Mutating an antibody Fv against a DUF3870 protein

The binder covered a surface of helices, loops and strands on a DUF3870 domain-containing protein from Fusobacteriaceae, where exposed hydrophobic side chains lay among polar and acidic ones.

Target: MGKSVLVTGYSKVPAKTSAADIYSVMGICMEIDVESGYILEADCTLVTELSKNYVIGLLKGENINDIAALEEKFRKGYQGSAKKALVTGMKICHDRYLKALQNRKALEEETI

Starting Fv: VH: QVQLVQSGAEMKKPGSSVKVSCKASGGSLYYYKVDWVRQAPGQGLEWMGGIYVKVGLAKYAEKFQGRLTITADRATNTAYMELSSLRFEDTAIYYCARVGGGSGRYYLMEYWGQGTLVTVSS VL: DIVMTQSPLSLPVTPGEPASISCRSNQSLQLSKDMDLLNWYLQRPGQSPQVLIYFGSERFPGVPDRFSGSGSGTDFTLKISRVEAEDVGVYYCMQDKTSPKTFGPGTKVDIK

Here is the predicted structure of the unmutated complex.
Amino acid sequence: MGKSVLVTGYSKVPAKTSAADIYSVMGICMEIDVESGYILEADCTLVTELSKNYVIGLLKGENINDIAALEEKFRKGYQGSAKKALVTGMKICHDRYLKALQNRKALEEETI
Amino acid sequence: QVQLVQSGAEMKKPGSSVKVSCKASGGSLYYYKVDWVRQAPGQGLEWMGGIYVKVGLAKYAEKFQGRLTITADRATNTAYMELSSLRFEDTAIYYCARVGGGSGRYYLMEYWGQGTLVTVSS
Amino acid sequence: DIVMTQSPLSLPVTPGEPASISCRSNQSLQLSKDMDLLNWYLQRPGQSPQVLIYFGSERFPGVPDRFSGSGSGTDFTLKISRVEAEDVGVYYCMQDKTSPKTFGPGTKVDIK
């Protein structure tokens, strides 16, 4: 099995959404293959299975490094009130992936 | 439409260094990886390394470790490679490529520069 | 490093006839189900490489239907159903699963 990392990104949801009544923040979670950047699995804190599966479908099998393209897919495809929070959560996942990539390089240099 | 324009051909002597630029227009390099690939005369393609521009993280093929430096400048939207201690076998066309095309579906060397011929001779 | 091989290295073709190029890796390129990190590139004379196929079988946008990719794991094939004059050039397979990225030696396709 190649190396993967689990990254999470949380952001504050807009006031007066159904998600805000249950959760104060919106979360995206991704399992990413560190070497390639491809998203192996994804999940989010949306309540309905339909909306969760839709967001997962925008992410799974895509590459986190192509962040501008993924942002555009969200902006065009997800017309719910949590759109901005989900996009922010995805960008946080990207930043955390890049930090994981940096940490892996630092460890490799120490052993060499 | 993203376009990558590389610096012009270079004539170099063994033991010297070369720095090749790769300037992007029509789109930013910031959120992307820029890879460098070379091709010796009559030979195939050889991946040299790449840089994740946002964080400045460069990775190199082991063969070039110690001689190759890849950098990027966000302000000028330009990536660079510098190859030191040049040898005759470093004579090649050097290509830059932006990895990722804005689709989200694929993440590959989609946009290529025109190539920069570097000739190493005494 | 993952070693890539191609067969044949030279492929003279008659326009209108099919062509087939084999690519083999010494390690599996499958990242997950339906995700083989194998790309095909064409380099026409005097030009930069261009991508034809990704994930082993997916046509890059704008690539004609006559190009198709197949295979999984370690064995991949690029087929051209009816070769045209503009298809002349060198075809490279490339793995993107493990650093360093590695190309096959290339298959030179010439019209004869």
């Amino acid at each position: 099995m190649g190396k993967s990392v689990l990254v999470t990104g949380y952001s504050k949801v807009p006031a007066k959404t159904s998600a805000a009544d249950i959760y104060s923040v919106m979360g995206i979670c991704m399992e990413i293959d560190v070497e390639s950047g491809y998203i192996l699995e994804a999940d989010c804190t949306l309540v309905t299975e339909l909306s969760k599966n839709y967001v997962i479908g925008l992410l799974k099998g895509e590459n986190i490094n192509d962040i501008a393209a993924l942002e555009e897919k969200f902006r065009k495809g997800y017309q719910g009130s949590a759109k901005k929070a989900l996009v922010t959560g995805m960008k946080i996942c990207h930043d955390r992936y890049l930090k994981a990539l940096q940490n892996r390089k630092a460890l490799e240099e120490e052993t060499i | 439409q993203v376009q990558l324009v590389q610096s012009g051909a270079e004539m170099k002597k063994p033991g010297s260094s070369v720095k090749v630029s790769c300037k992007a227009s029509g789109g930013s390099l910031y959120y992307y990886k820029v890879d460098w690939v070379r091709q010796a005369p009559g030979q195939g393609l050889e991946w040299m390394g790449g840089i994740y521009v946002k964080v400045g993280l460069a990775k190199y093929a082991e063969k070039f470790q110690g001689r190759l430096t890849i950098t990027a400048d966000r302000a000028t939207n330009t990536a660079y490679m510098e190859l030191s201690s040049l040898r005759f076998e470093d004579t090649a066309i050097y290509y830059c490529a932006r990895v990722g095309g804005g689709s989200g579906r694929y993440y590959l060397m989609e946009y290529w520069g025109q190539g920069t011929l570097v000739t190493v001779s005494s | 490093d993952i070693v890539m091989t191609q067969s044949p290295l030279s492929l003279p073709v008659t326009p209108g006839e099919p062509a087939s190029i084999s690519c083999r890796s010494n390690q599996s390129l499958q990242l997950s189900k339906d995700m083989d990190l194998l790309n095909w590139y064409l380099q026409r004379p005097g030009q930069s490489p261009q991508v034809l196929i990704y994930f082993g079988s997916e046509r890059f946008p704008g690539v004609p239907d006559r190009f198709s990719g197949s295979g999984s794991g370690t064995d991949f094939t690029l087929k051209i159903s009816r070769v045209e004059a503009e298809d002349v050039g060198v075809y490279y397979c490339m793995q993107d699963k493990t650093s360093p990225k590695t190309f096959g030696p290339g298959t030179k396709v010439d019209i004869k």

Structures and binding changes alike came from a computer model, and none was measured. Numbering runs sequentially along each chain, with H: marking the binder's heavy chain, L: its light chain and no prefix the target. Each variant was compared with the template, the best design up to that point.

At the start, CDR-H2 lay against helical residues L98, L101, Q102 and K105. CDR-H3 met the loop from E62 to D66, and the light chain gathered around the strand residue Y38.

The first variant changed CDR-H3, with G to F at position H:101 and R to D at H:105. The glycine had grazed D66, and the arginine had a backbone hydrogen bond to E62. The variant showed greatly reduced predicted binding. It had no reliable pose. Added bulk or a new negative charge beside this acidic loop could each have been responsible.

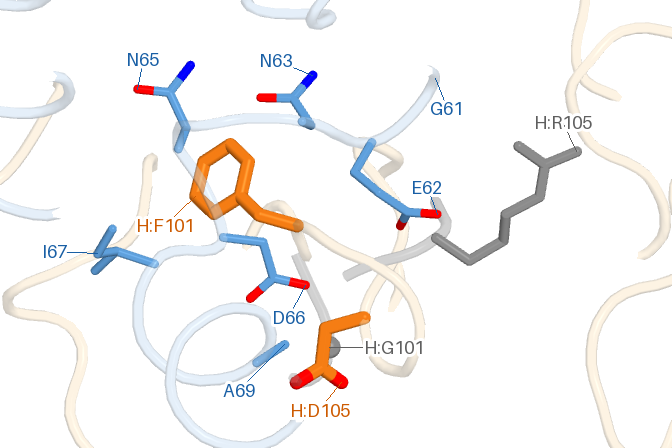
G to F at H:101 and R to D at H:105, laid onto the template's pose near E62 and D66, with old side chains gray, new ones orange and target residues blue. Throughout, dashed lines are the polar contacts of just the one model drawn; the text follows the consensus of the predictions, so the two can differ.

Next came V to I at H:55 in CDR-H2 and D to E at L:96 in CDR-L3. The valine had packed against L98 and Q102, and the aspartate had brushed S36. Relative to the template, the pair was predicted to bind better, and it became the new template. H:I55 kept the same partners, while L:E96 brushed Y38. H:G104 gained a backbone-to-backbone hydrogen bond with N63, and H:Y52 left N65. Isoleucine may have filled the space beside L98 more fully, though neither mutation was isolated.

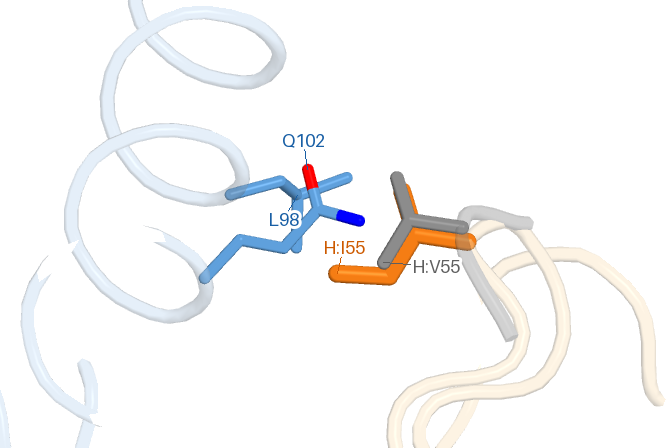
V to I at H:55, with L98 and Q102.

G to R at H:104 replaced the CDR-H3 glycine whose backbone bonded to N63 and D66. As a result, predicted affinity decreased. The arginine found no steady partner, and H:G102 lost its bond to D66. Glycine permits backbone angles that other residues resist, and the loop probably needed that freedom.

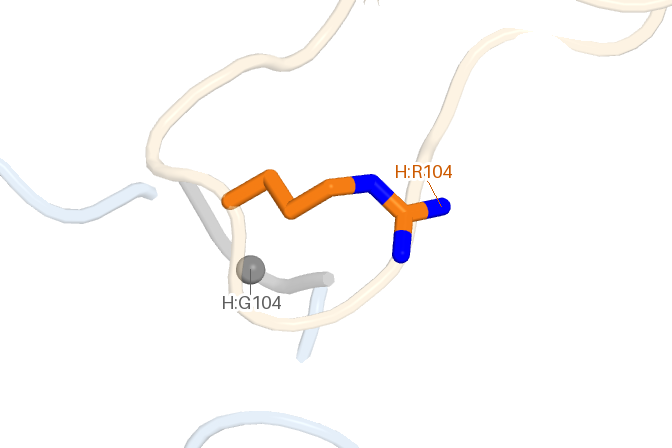
G to R at H:104, with the template laid onto the variant's pose and no target residue near enough to draw.

K to I at H:54 in CDR-H2 was paired with V to G at H:99 in CDR-H3. The lysine had formed a salt bridge with D95, while the valine had no steady target contact. The modelled complex stayed about as strong as before, and the template was retained. H:I54 packed against L98, and H:G104 lost its bond to D66. Hydrophobic packing may have compensated for the salt bridge, although the second mutation clouded that reading.

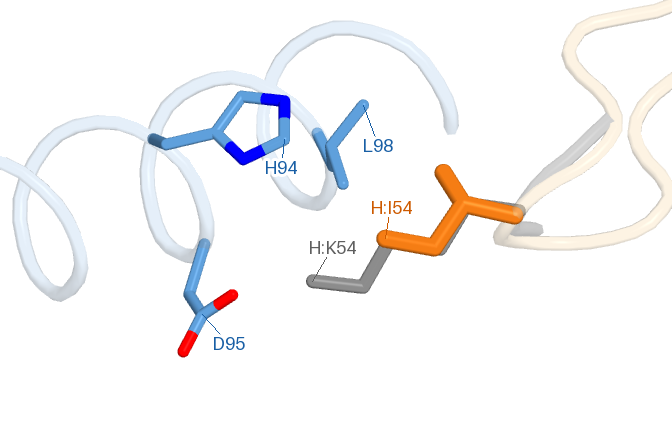
K to I at H:54, with H94, D95 and L98.

Another variant combined G to L at H:102, whose backbone bonded to D66, with K to R at L:97, a CDR-L3 residue in slight contact with E35. With these, the binder was predicted to hold the target less firmly. H:L102 only skimmed D66 and A69. H:G101 picked up a backbone bond to D66 and L:R97 formed a salt bridge with D33, but these apparently did not offset disturbing the glycine-rich loop.

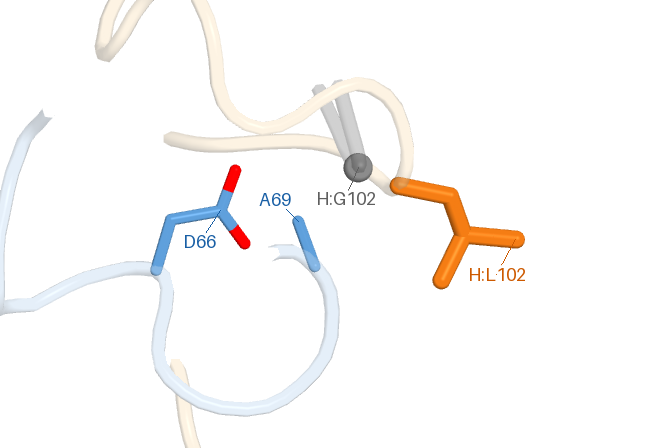
G to L at H:102, with D66 and A69.

V to R at H:99 altered a residue at the base of CDR-H3 with no steady target contact. This variant showed improved predicted binding and became the template. The arginine made no steady contact either, but L:S99 gained a hydrogen bond to E35, while H:Y31 left I67. The effect was presumably indirect, through loop support or a more positive charge facing an acidic surface.

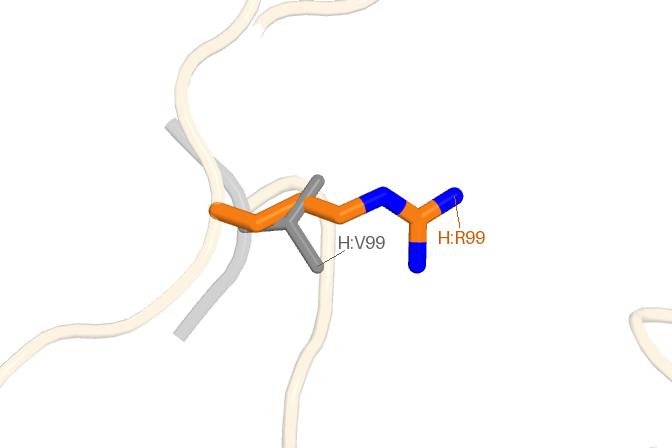
V to R at H:99, with no target residue near enough to draw.

G to R at H:104 was tried on this template, where the glycine still bonded to N63 and D66. Relative to the template, it was expected to bind worse. The arginine made a backbone hydrogen bond to Y38, and H:Y52 gained contacts with N65 and L98. However, H:R105 lost its bond to E62, H:Y107 its bond to Y38, and H:L57 its packing on Q102. The loop seemed to accommodate arginine only by giving up established bonds.

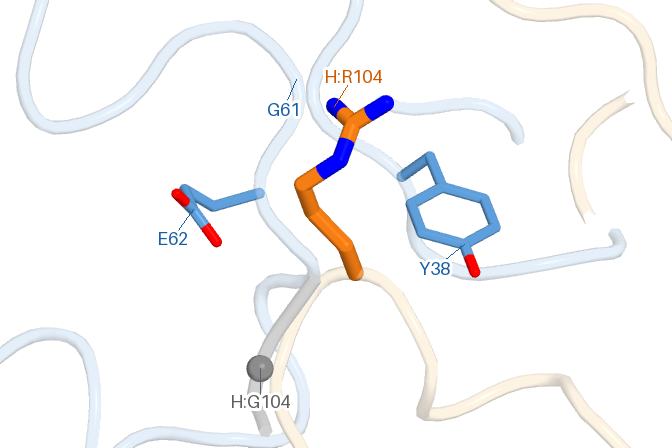
G to R at H:104 near Y38, G61 and E62, with the template laid onto the variant's pose.

M to R at L:35 changed a CDR-L1 residue that packed against Y38. As a result, computed affinity fell sharply. No dependable pose emerged. Replacing a hydrophobic contact with a charge may have been costly in this template, but there were no contacts to confirm it.

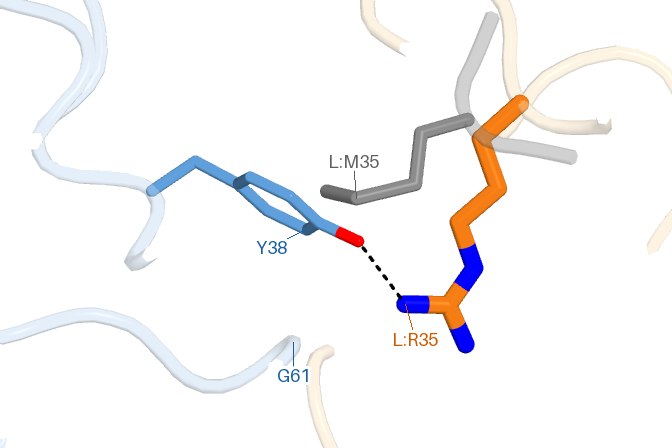
M to R at L:35, with Y38 and G61.

G to R at H:104 and M to R at L:35 were then combined, replacing the glycine bonded to N63 and D66 and the methionine against Y38. Owing to the pair, the modelled complex weakened greatly. Its pose was uncertain, and evidently neither mutation rescued the other.

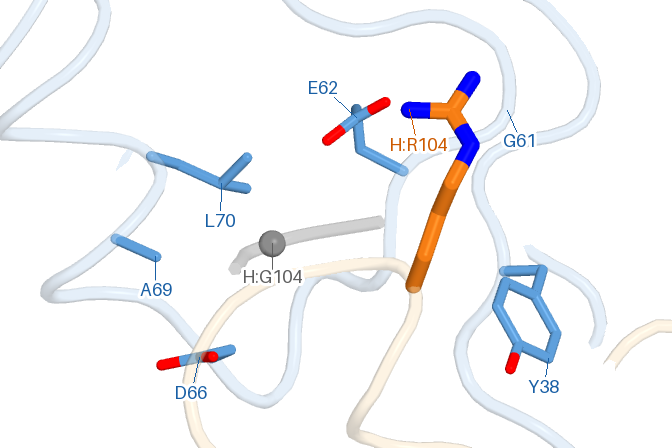
G to R at H:104 in the double variant, laid onto the template's pose near Y38, E62 and D66.

K to P at H:33 changed a CDR-H1 residue with no steady target contact. With it, the binder was predicted to hold the target far less firmly. The proline had no steady partner either, and H:Y52 gained packing on N65 and L98, so the contacts did not explain the drop. Proline restricts the backbone and lacks an amide hydrogen, which may have strained the local fold.

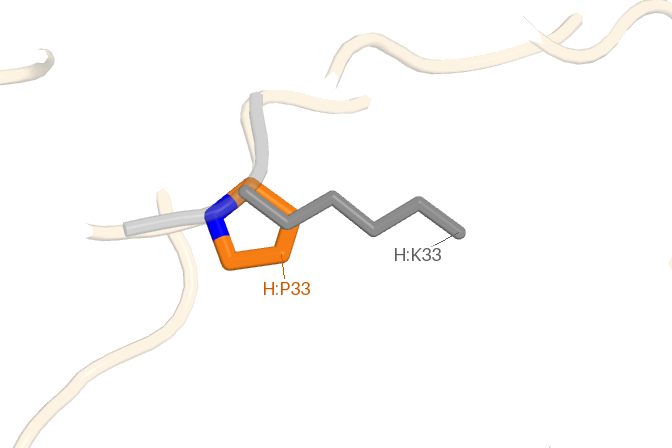
K to P at H:33, with no target residue near enough to draw.

G to S at H:56, a CDR-H2 position without steady target contact, accompanied M to R at L:35, the methionine against Y38. The variant showed much weaker predicted binding. It could not be placed with confidence. The light-chain mutation had done the same alone, so little could be learned about the serine.

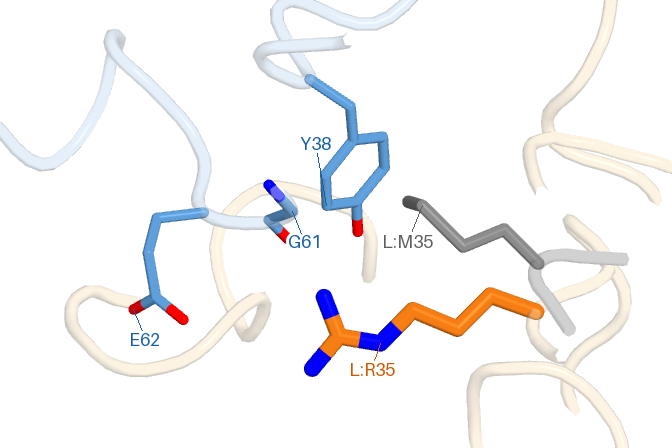
M to R at L:35 in the double variant, laid onto the template's pose near Y38, G61 and E62.

I to T at H:55 came with R to N at H:105. The isoleucine had packed against L98 and Q102, and the arginine had bonded to the backbone of G61 and, through its own backbone, to E62. Relative to the template, the pair was predicted to bind far worse. No pose was trustworthy. Losing either hydrophobic bulk at the helix or a long positive side chain at the acidic loop might have sufficed.

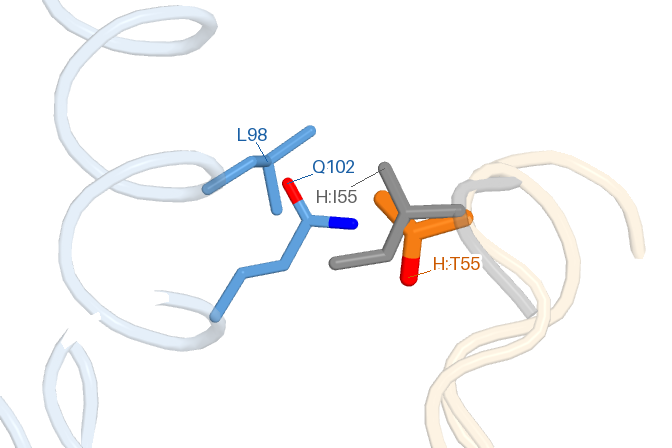
I to T at H:55, laid onto the template's pose beside L98 and Q102.

G to M at H:102 was joined by L to I at L:31 in CDR-L1. The glycine had bonded to D66, and the leucine had packed against D33, Y38 and L40. As a result of these mutations, expected affinity decreased. L:I31 kept those partners, but H:M102 merely grazed D66 and A69, and H:G104 lost its bond to D66. The resemblance to leucine at H:102 suggested that bulk there was the problem, though it was never tested alone.

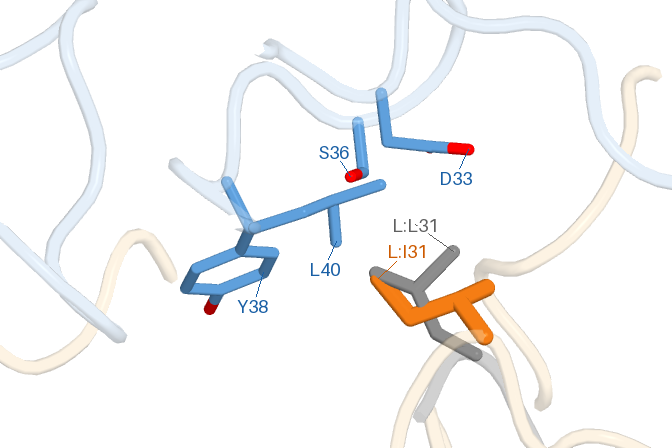
L to I at L:31, with D33, S36, Y38 and L40.

M to L at H:109 changed a CDR-H3 residue lacking steady target contact. Owing to this mutation, the modelled complex weakened markedly. The leucine also stayed off the target, yet H:L57 left Q102, H:A58 lost its backbone bond to K105, and H:G104 lost its bond with N63. The branched side chain may have repacked the loop's base and shifted how the Fv sat.

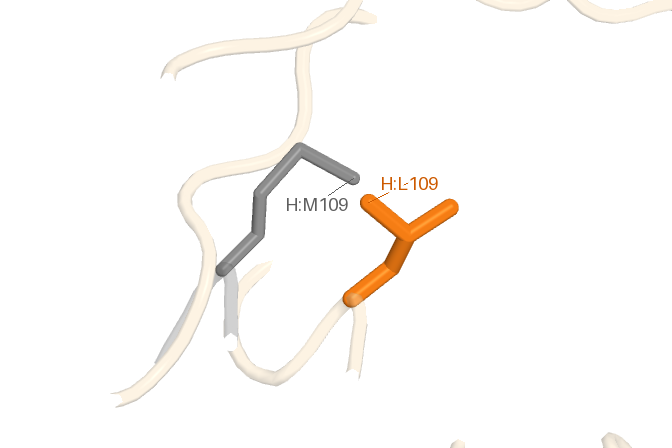
M to L at H:109, with no target residue near enough to draw.

I to N at H:55 replaced the isoleucine against L98 and Q102. With asparagine, the binder was predicted to hold the target much less firmly. It had no convincing pose. A polar amide probably made a poor partner for L98, consistent with the threonine variant.

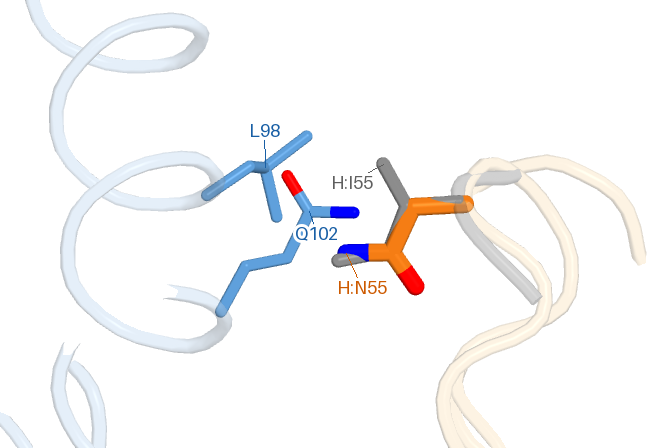
I to N at H:55, laid onto the template's pose beside L98 and Q102.

E to N at H:110 in CDR-H3 was combined with M to R at L:35. The glutamate had no steady target contact, and the methionine had packed against Y38. The variant showed improved predicted binding and became the template. L:R35 packed against G61 and hydrogen-bonded to its backbone, H:N110 stayed off the target, and H:G104 lost its bond to D66. Since the arginine alone had been so damaging, its outcome evidently depended on H:110. Removing that negative charge may have let it settle differently, but the asparagine was never tried by itself.

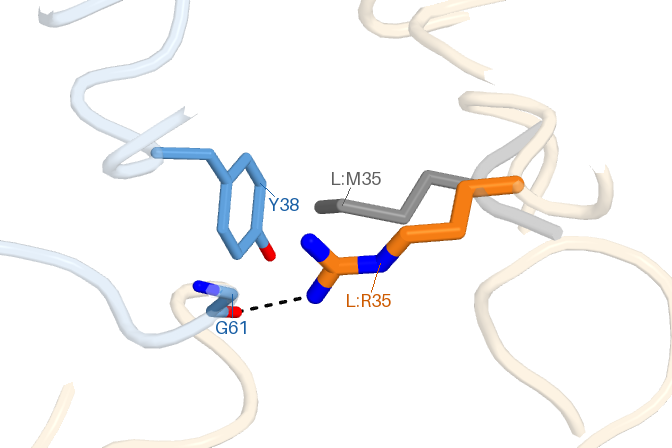
M to R at L:35, with Y38 and G61.

This was the best design overall, with a confidently modelled interface and far better predicted binding than the start. It carried H:I55, H:R99, H:N110, L:R35 and L:E96.

Final Fv: VH: QVQLVQSGAEMKKPGSSVKVSCKASGGSLYYYKVDWVRQAPGQGLEWMGGIYVKIGLAKYAEKFQGRLTITADRATNTAYMELSSLRFEDTAIYYCARRGGGSGRYYLMNYWGQGTLVTVSS VL: DIVMTQSPLSLPVTPGEPASISCRSNQSLQLSKDRDLLNWYLQRPGQSPQVLIYFGSERFPGVPDRFSGSGSGTDFTLKISRVEAEDVGVYYCMQEKTSPKTFGPGTKVDIK

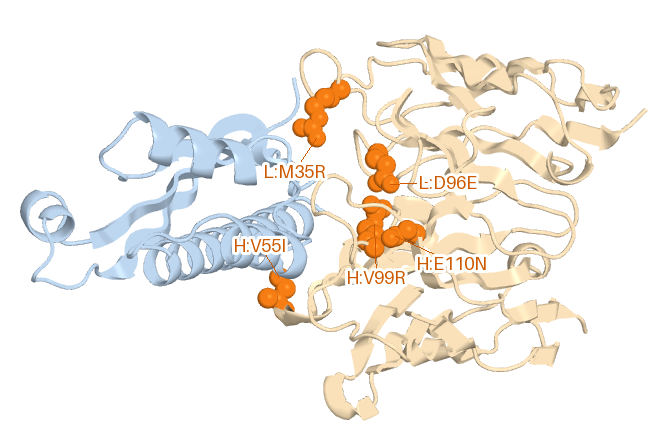
The final complex, with the target pale blue, the binder pale orange and the mutated side chains as orange spheres.

On the target's helix, the predictions favored hydrophobic side chains against L98 and L101, supplied by H:Y52, H:I55 and H:L57. H:K54 paired with D95, though that salt bridge appeared replaceable. At the loop from E62 to D66, they favored glycines at H:101, H:102 and H:104 for backbone hydrogen bonds, alongside H:R105 and the aromatic H:Y107. Y38 took hydrophobic packing from L:L31, L:L37 and L:F55, while E35 took a hydrogen bond from L:S99 and a salt bridge from L:K101.

Away from direct contact, the predictions favored arginine at H:99 and methionine at H:109. They disfavored polar residues at H:55, bulk in place of the CDR-H3 glycines, proline at H:33, and arginine at L:35 unless asparagine at H:110 came with it.